The target was the HicA protein: MQAIPLKAAKSGNFQMANGLNSKQRRTLKAIYANPVRSDIVWTDVESLFVALGATVSQGRGSRVRVLLNGVKAVFHEPHPEKEVCKDAVKSVREFLENAGVAPMSE

The starting antibody Fv, numbered sequentially along each chain, was: VH: QVQLQESGAGLVKPSETLSLTCGVAGGSISGYLWSWIRQPPGKGLEWIGEISYDGRTNYNPSLKSRVTISVDTSKSQFSLKLSSVTAADTAVYYCARGMHSEKFYVGLDYWGQGTLVTVSS VL: DIQMTQSPSILSASVGDRVTITCRASQSIYEFLAWYQQKPGKAPTLVIYDASNLQSGVPSRFSGTESGTEFTLTISSLQPDDFATYYCQQYLSNTSTFGQGTKLEIK

Predicted structure:
């Protein structure tokens, strides 16, 4: 039997309209916040990418390669810090915009 | 063991539509990007466009108004239509497999043998 | 639009030589670059992917490196089988592009 899954609307864990849990929603809101924040944790950004349906893989060195809705980007995983710098946040924002991910409205 | 084979008419009249099919054997259509590339005689490679297994397409901007790429997963085929052809569209046409969505598979790792399409009155 | 500029257009070399072919991207493409070899009358074959990874079955005399927006294909000791035309390709953007090619000739 070939299953025809309804997207997020049918399955409990993946059915939410945005497909994001509360922490992921906060992360998305934070990425789009002004002024640009410096306290966003990389692992939270990566979790958000996966929840949005991105493919994430390791590149050379500290590179993390991300594909979402046909858009590719490469980010550098911070070390030893956990937080992404402001320039990286701007890059994440630009990537999400190009991939068609709208900012969360208040 | 993935093998790709182009097929279609080798001679097309000006103003008509060039139509090619690429058959995919020994592997799955799913999870990959499928590309068309052409090479005019004595010249370099020109990327025409690509289609993902789920039907999303990207086209060379210079050809976009004339190009349609489609995929038929049930037949393990993808195709190229190039409308309103001129002599400038005379080339060897290649199909190729690209990027694996889950692993960022890379470059064009399998190519067909190529088929010459001549646009002539 | 990302342009790929290859140099040289034609390279003459002898068996045993170390040769390099360069490809420069008009903007950052990270490691999303491949190198292809094409012999007359044949389809291209993948040599290097992700700038520096050798494709399965390719001799270890081939290597790829990147520095910023410059990418280099190196053949450490040229063999008769290596005389061909080489192309780079970027696949970062949705509109992939090839370099114009480098013909590697005997002599």
């Amino acid at each position: 039997m070939q299953a025809i899954p309804l997207k997020a609307a049918k399955s409990g864990n993946f059915q939410m309209a945005n497909g994001l849990n509360s922490k992921q929603r906060r992360t998305l809101k934070a990425i789009y916040a002004n002024p640009v924040r410096s306290d966003i944790v990389w692992t939270d950004v990566e979790s958000l990418f996966v929840a949005l349906g991105a493919t994430v893989s390791q590149g050379r060195g500290s590179r993390v390669r991300v594909l979402l809705n046909g858009v590719k980007a490469v980010f550098h995983e911070p070390h030893p810090e956990k937080e992404v710098c402001k320039d990286a946040v701007k890059s994440v924002r630009e990537f999400l915009e190009n991939a068609g991910v709208a900012p969360m409205s208040e | 063991q993935v093998q790709l084979q182009e097929s279609g008419a080798g001679l097309v009249k000006p103003s008509e539509t060039l139509s090619l099919t690429c058959g995919v054997a020994g592997g799955s259509i799913s999870g990959y990007l499928w590309s068309w590339i052409r090479q005019p005689p004595g010249k370099g490679l020109e990327w025409i466009g690509e289609i993902s297994y789920d039907g999303r397409t990207n086209y060379n901007p210079s050809l976009k108004s004339r190009v349609t790429i489609s995929v038929d997963t049930s037949k393990s085929q993808f195709s190229l239509k190039l409308s309103s052809v001129t002599a400038a569209d005379t080339a060897v046409y290649y199909c190729a497999r690209g990027m694996h969505s889950e692993k960022f598979y890379v470059g064009l790792d399998y190519w067909g043998q190529g088929t010459l399409v001549t646009v002539s009155s | 639009d990302i342009q790929m500029t290859q140099s040289p257009s034609i390279l003459s070399a002898s068996v045993g030589d170390r040769v390099t072919i360069t490809c420069r991207a008009s903007q950052s493409i990270y490691e999303f670059l491949a190198w292809y070899q094409q012999k007359p009358g044949k389809a291209p074959t993948l040599v290097i992917y992700d700038a520096s990874n050798l494709q399965s079955g390719v001799p270890s005399r081939f290597s790829g490196t990147e520095s910023g927006t410059e990418f280099t294909l190196t053949i450490s000791s040229l063999q008769p089988d290596d005389f061909a035309t080489y192309y780079c390709q970027q696949y970062l953007s949705n509109t992939s592009t090839f370099g114009q090619g480098t013909k590697l000739e005997i002599k």

All structures and effects on binding were predicted from computer-built complexes, and none was measured.

The first design, light-chain Y30N/S52D/L92P, ranked far worse than the starting antibody, which remained the template. Light-chain Tyr30 had rested against target Val74, Ser52 had hydrogen-bonded to target Arg60, and Leu92 had lain against target Lys72. The variant could not be placed reliably on HicA. Losing two packing side chains and constraining CDR-L3 with proline may both have contributed.

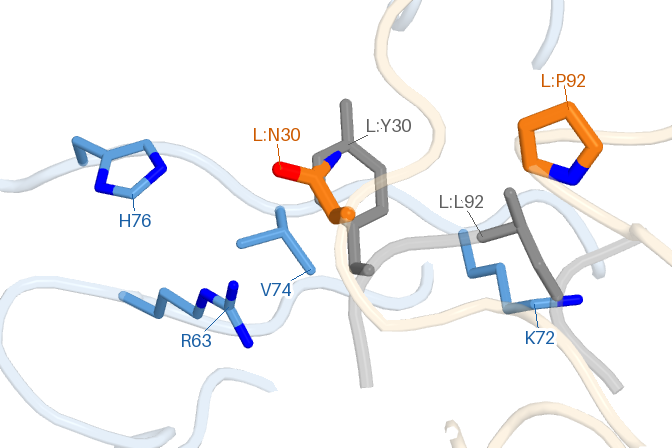
Light-chain Y30N/L92P, with old side chains in gray, new ones in orange, and target Arg63, Lys72, Val74 and His76 in blue. Each close-up shows one of several predicted models, with close polar atoms joined by dashes; the description keeps to bonds found in a majority of the models.

Heavy-chain E102D left predicted binding essentially unchanged, and the template was kept. This CDR-H3 glutamate only grazed target Thr55, as did the shorter aspartate despite a shift in binding position. The extra methylene apparently offered little in this setting.

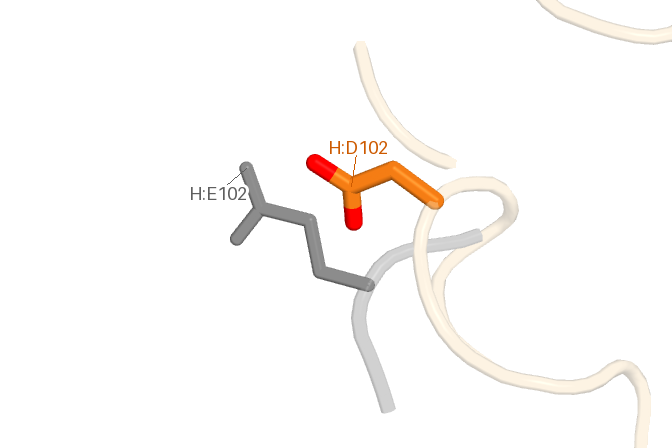
Heavy-chain E102D, with the earlier antibody superimposed on the variant and no target residue near enough to show.

With heavy-chain S101L/K103G, predicted binding improved, and this design became the template. Position 101 exchanged a backbone hydrogen bond with target Thr55 for packing against target Met1, a suitable nonpolar partner for leucine. Heavy-chain Lys103 had brushed target Arg65, whereas glycine lightly touched target Thr55 and Leu67. The antibody also shifted, bringing heavy-chain Glu102 against target Ser57. Removing a positive charge near an arginine may have helped, but K103G was not tested alone against the start.

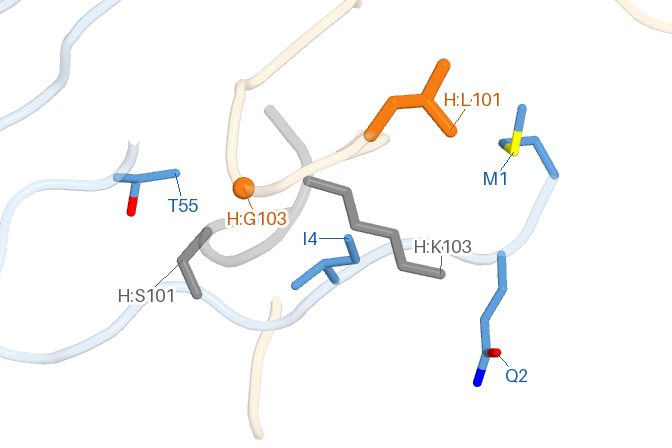
Heavy-chain S101L/K103G near target Met1, Gln2, Ile4 and Thr55, with the earlier antibody superimposed on the variant.

Heavy-chain G103R with light-chain D50R underperformed the template by a wide margin in silico, yielding no dependable complex. Heavy-chain Gly103 had skimmed target Thr55 and Leu67, while light-chain Asp50 in CDR-L2 had formed a salt bridge with target Arg65. The charge reversal probably turned attraction into repulsion, although bulk at position 103 may also have interfered.

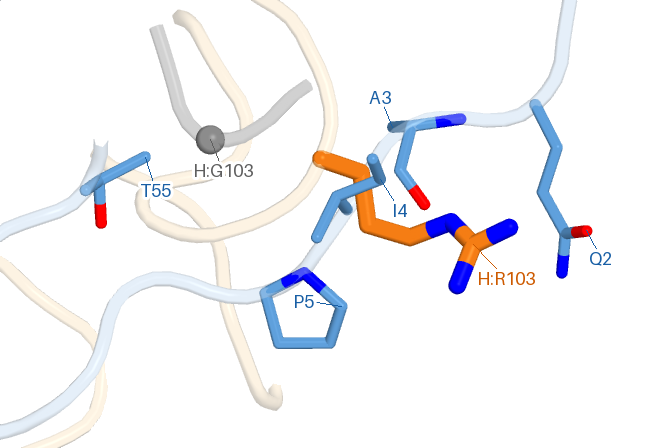
Heavy-chain G103R, overlaid on the template complex beside target Gln2, Ala3, Ile4, Pro5 and Thr55.

The reversion heavy-chain L101S was expected to hurt binding. Serine found no consistent partner to replace the leucine's contact with target Met1, and light-chain Glu31 stopped packing against target Arg65. Because heavy-chain Gly103 was still present, this comparison showed a predicted benefit from the leucine itself, which was retained.

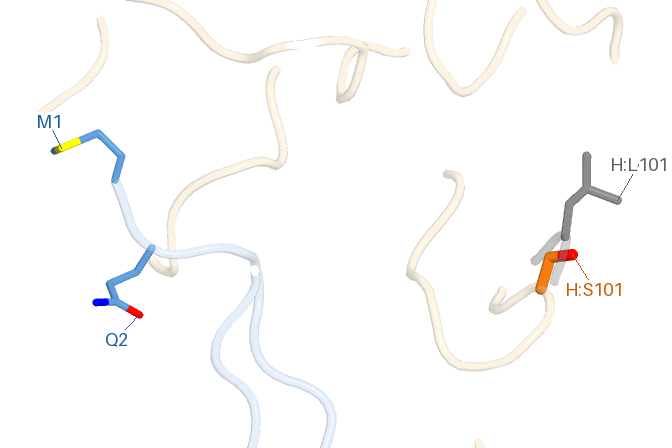
Heavy-chain L101S beside target Met1 and Gln2.

Combining heavy-chain G31Y with light-chain Y30R greatly reduced predicted binding. In the template, heavy-chain Gly31 in CDR-H1 just reached target Ile4, and light-chain Tyr30 covered target Val74. No reliable complex emerged to show the new contacts. Arginine would plausibly suit a valine flanked by basic residues poorly, and tyrosine might have crowded the site occupied by glycine.

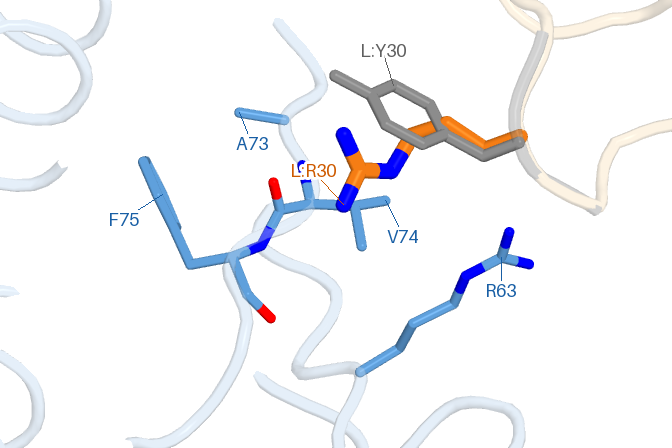
Light-chain Y30R, overlaid on the template complex near target Arg63, Ala73, Val74 and Phe75.

The design carrying heavy-chain Y32F and light-chain F32W was expected to be a much weaker binder. Neither residue at heavy-chain position 32 engaged HicA consistently, and light-chain Trp32 met target Arg65, Lys72 and Val74 just as phenylalanine had. Light-chain Glu31 lost its packing against target Arg65, perhaps disturbed by the larger neighboring ring, but the contacts did not explain so large a drop.

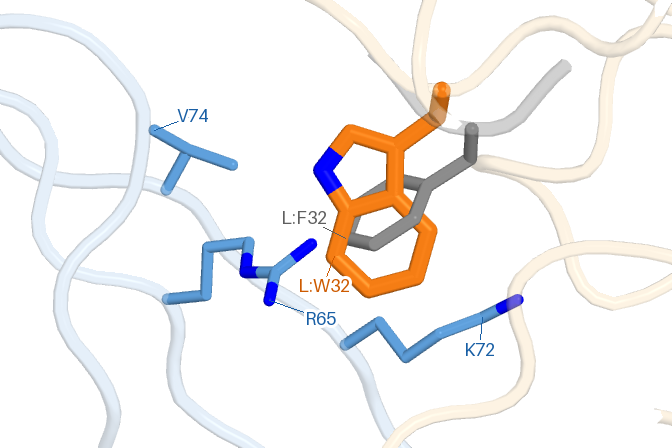
Light-chain F32W among target Arg65, Lys72 and Val74.

Heavy-chain G31L/D54L with light-chain E31G ranked far worse, and its binding position was unresolved. Heavy-chain Gly31 had only brushed target Ile4, and Asp54 in CDR-H2 had lacked a stable partner. Light-chain Glu31, however, had packed against target Arg63 and Arg65 and formed salt bridges with both. Deleting that carboxylate was the likeliest cause, though it was not isolated.

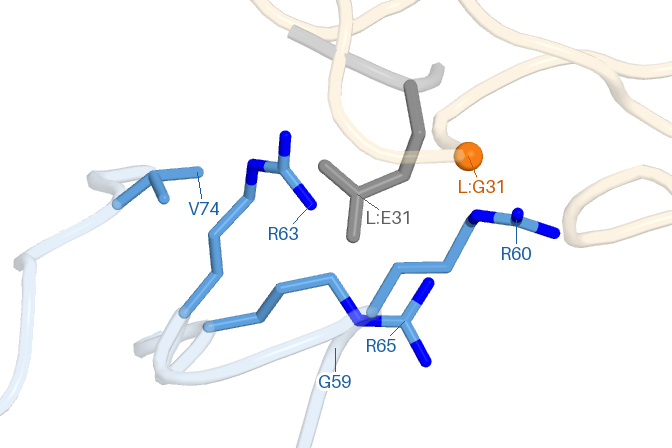
Light-chain E31G with target Gly59, Arg60, Arg63, Arg65 and Val74.

Heavy-chain H100F outperformed the template in silico and replaced it. The CDR-H3 histidine had made marginal contact with target Ile4, and phenylalanine had no persistent target contact in this model, so the benefit appeared indirect. As the antibody repositioned, heavy-chain Glu102 went from packing against target Ser57 to hydrogen-bonding with it, and light-chain Asp50 gained a backbone hydrogen bond with target Arg60.

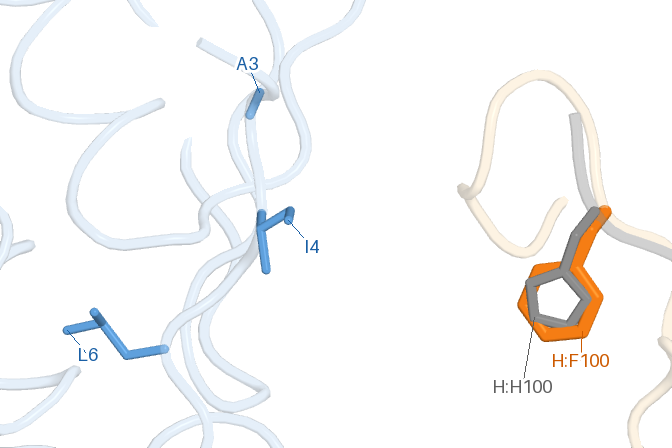
Heavy-chain H100F near target Ala3, Ile4 and Leu6.

On this template, heavy-chain E102D reduced predicted binding and was not adopted. The hydrogen bond to target Ser57 gave way to glancing contacts with target Thr55 and Ser57, and the antibody shifted. Shortening the side chain had been neutral earlier, presumably because the glutamate then had no hydrogen bond to lose.

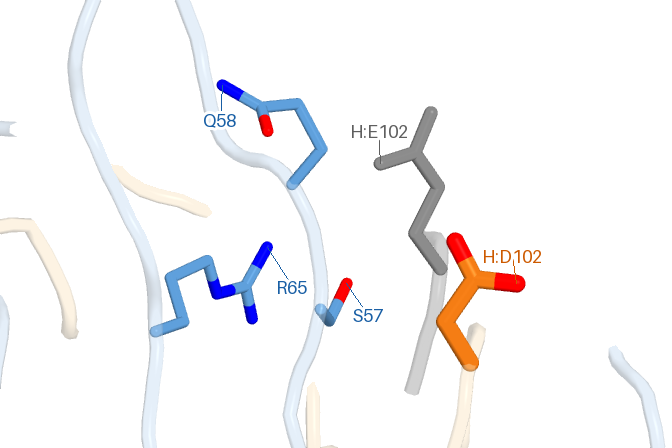
Heavy-chain E102D beside target Ser57, Gln58 and Arg65.

Light-chain Y30D/E31I was expected to hurt binding severely. These CDR-L1 positions had supplied a ring against target Ala73 and Val74 and salt bridges to target Arg63 and Arg65. The variant had no trustworthy placement, plausibly because it offered a charge to the nonpolar patch and a hydrocarbon to the charged one.

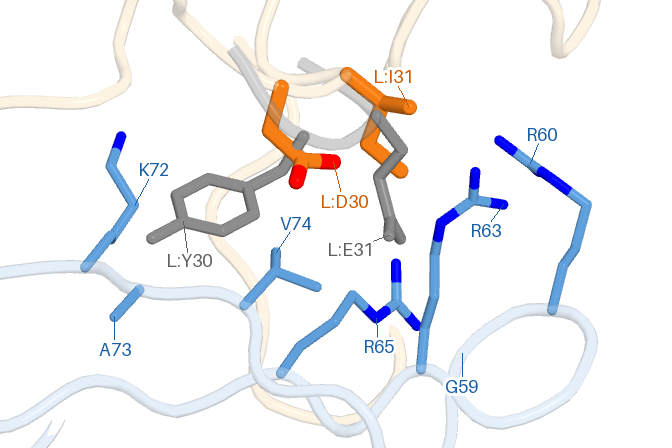
Light-chain Y30D/E31I near target Arg60, Arg63, Arg65, Ala73 and Val74.

Predicted binding was sharply reduced by heavy-chain E102Y. Tyrosine lost the glutamate's hydrogen bond to target Ser57 and only skirted target Thr55, Ser57 and Arg65. Light-chain Asp50 and Ser52 also lost their hydrogen bonds to target Arg60, suggesting that a bulky, neutral residue here unsettled the other chain's contacts as well.

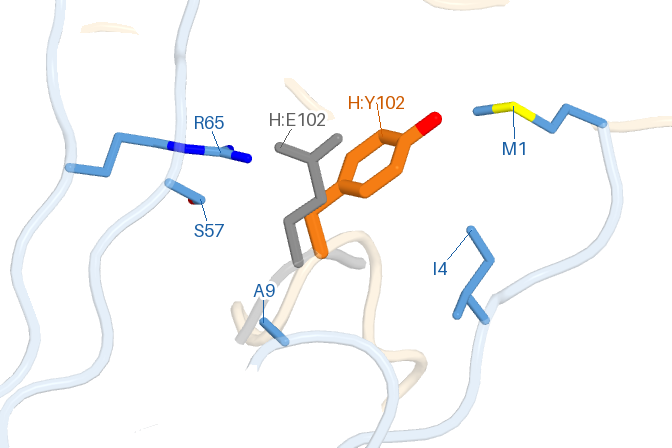
Heavy-chain E102Y with target Met1, Ile4, Ala9, Ser57 and Arg65, the earlier antibody superimposed on the variant.

Light-chain Y30G/E31D/L92Q greatly underperformed in silico. The original residues had, respectively, covered target Ala73 and Val74, paired with target Arg63 and Arg65, and leaned on target Lys72. The new contacts could not be modelled with confidence. Keeping a negative charge at position 31 was evidently insufficient when its reach was shortened and two packing residues were replaced.

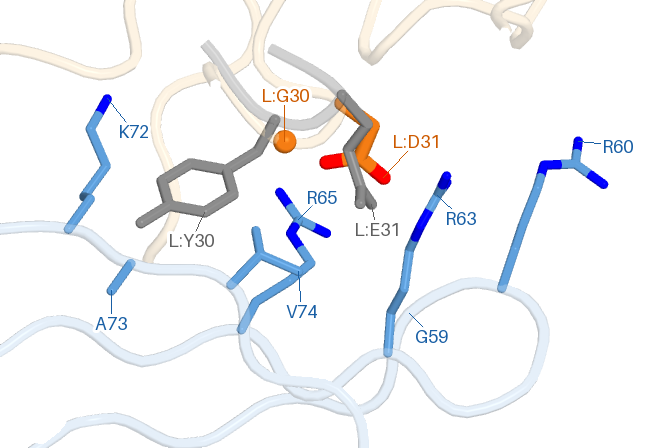
Light-chain Y30G/E31D near target Arg63, Arg65, Lys72, Ala73 and Val74.

Heavy-chain E102D with light-chain D50Y/L92K ranked better and became the template. Light-chain Tyr50 kept the backbone hydrogen bond with target Arg60 and replaced the salt bridge to target Arg65 with packing, an interaction to which aromatic rings and arginine are well suited. Light-chain Lys92 only grazed target Lys72, where leucine had packed, and heavy-chain Asp102 traded the hydrogen bond for light contact with target Ile4, Thr55 and Ser57. In the shifted complex, heavy-chain Tyr32 met target Ala3 and light-chain Asn53 hydrogen-bonded to target Arg60. These gains may have outweighed the losses, but no single change could be credited.

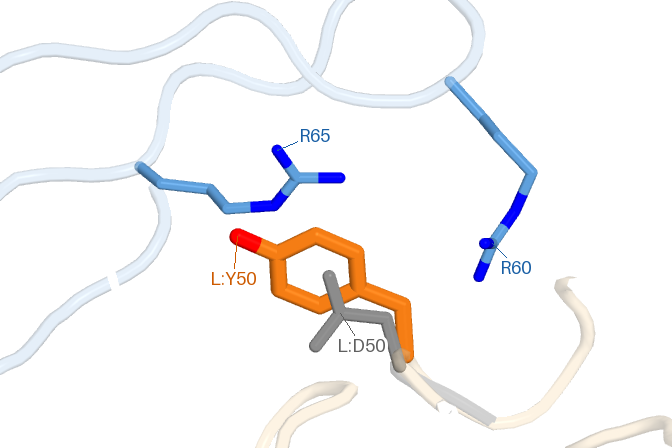
Light-chain D50Y beside target Arg60 and Arg65, with the earlier antibody superimposed on the variant.

Heavy-chain G31R/F104L with light-chain Y50R was expected to be a far weaker binder, and no credible complex was obtained. Heavy-chain Gly31 had lightly touched target Ala3 and Ile4, while Phe104 had spanned target Thr55, Ser57, Arg65, Val66 and Leu67, a surface that leucine would probably cover less fully. Replacing light-chain Tyr50 also put a positive charge where the antibody had met target Arg60 and Arg65. Any of these changes could have contributed.

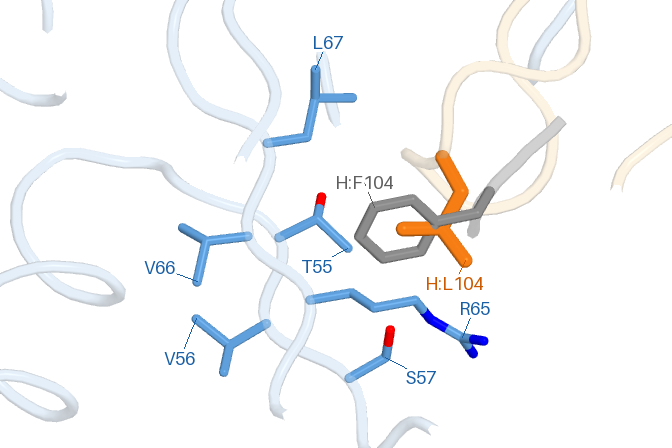
Heavy-chain F104L against target Thr55, Val56, Ser57, Arg65, Val66 and Leu67.

The best design overall carried heavy-chain H100F/S101L/E102D/K103G and light-chain D50Y/L92K. It ranked far better than the start and had a confidently predicted interface.

Its sequence was: VH: QVQLQESGAGLVKPSETLSLTCGVAGGSISGYLWSWIRQPPGKGLEWIGEISYDGRTNYNPSLKSRVTISVDTSKSQFSLKLSSVTAADTAVYYCARGMFLDGFYVGLDYWGQGTLVTVSS VL: DIQMTQSPSILSASVGDRVTITCRASQSIYEFLAWYQQKPGKAPTLVIYYASNLQSGVPSRFSGTESGTEFTLTISSLQPDDFATYYCQQYKSNTSTFGQGTKLEIK

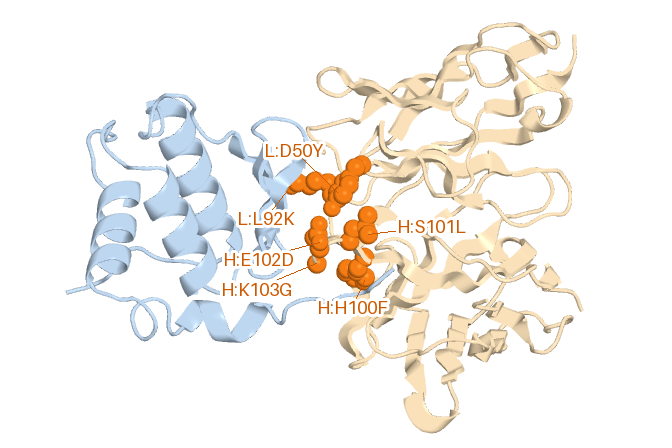
The final complex, with HicA in pale blue, the antibody in pale orange and the changed side chains as orange spheres.

Taken together, the predictions favored aromatic rings over the target's strands and acidic or hydrogen-bonding groups around its arginines. Heavy-chain Phe104 covered the patch around target Thr55 and Leu67, while light-chain Tyr30, Phe32 and Tyr50 together covered target Arg65 and Lys72 to Val74. Light-chain Glu31 paired with target Arg63 and Arg65, and framework Glu66 of the same chain with target Arg60 and Arg63. Light-chain Tyr50, Ser52 and Asn53 hydrogen-bonded to target Arg60, and light-chain Tyr91 made a backbone hydrogen bond with target Lys72.

In the heavy chain, the predictions favored hydrophobic residues at positions 100 and 101, alongside glycine at 103 and an acid at 102 whose preferred length depended on context. Heavy-chain Tyr32, Tyr53, Arg56, Met99 and Phe100 held the target's N-terminal loop in the final model, with Phe100 now against target Leu6. The clearest changes to avoid were serine at heavy-chain 101 and tyrosine at heavy-chain 102. On the evidence of combined changes only, the predictions also disfavored replacing light-chain Tyr30 or Glu31, enlarging light-chain Phe32 or heavy-chain Gly31, shrinking heavy-chain Phe104, and presenting arginine at light-chain 50 to this already basic surface.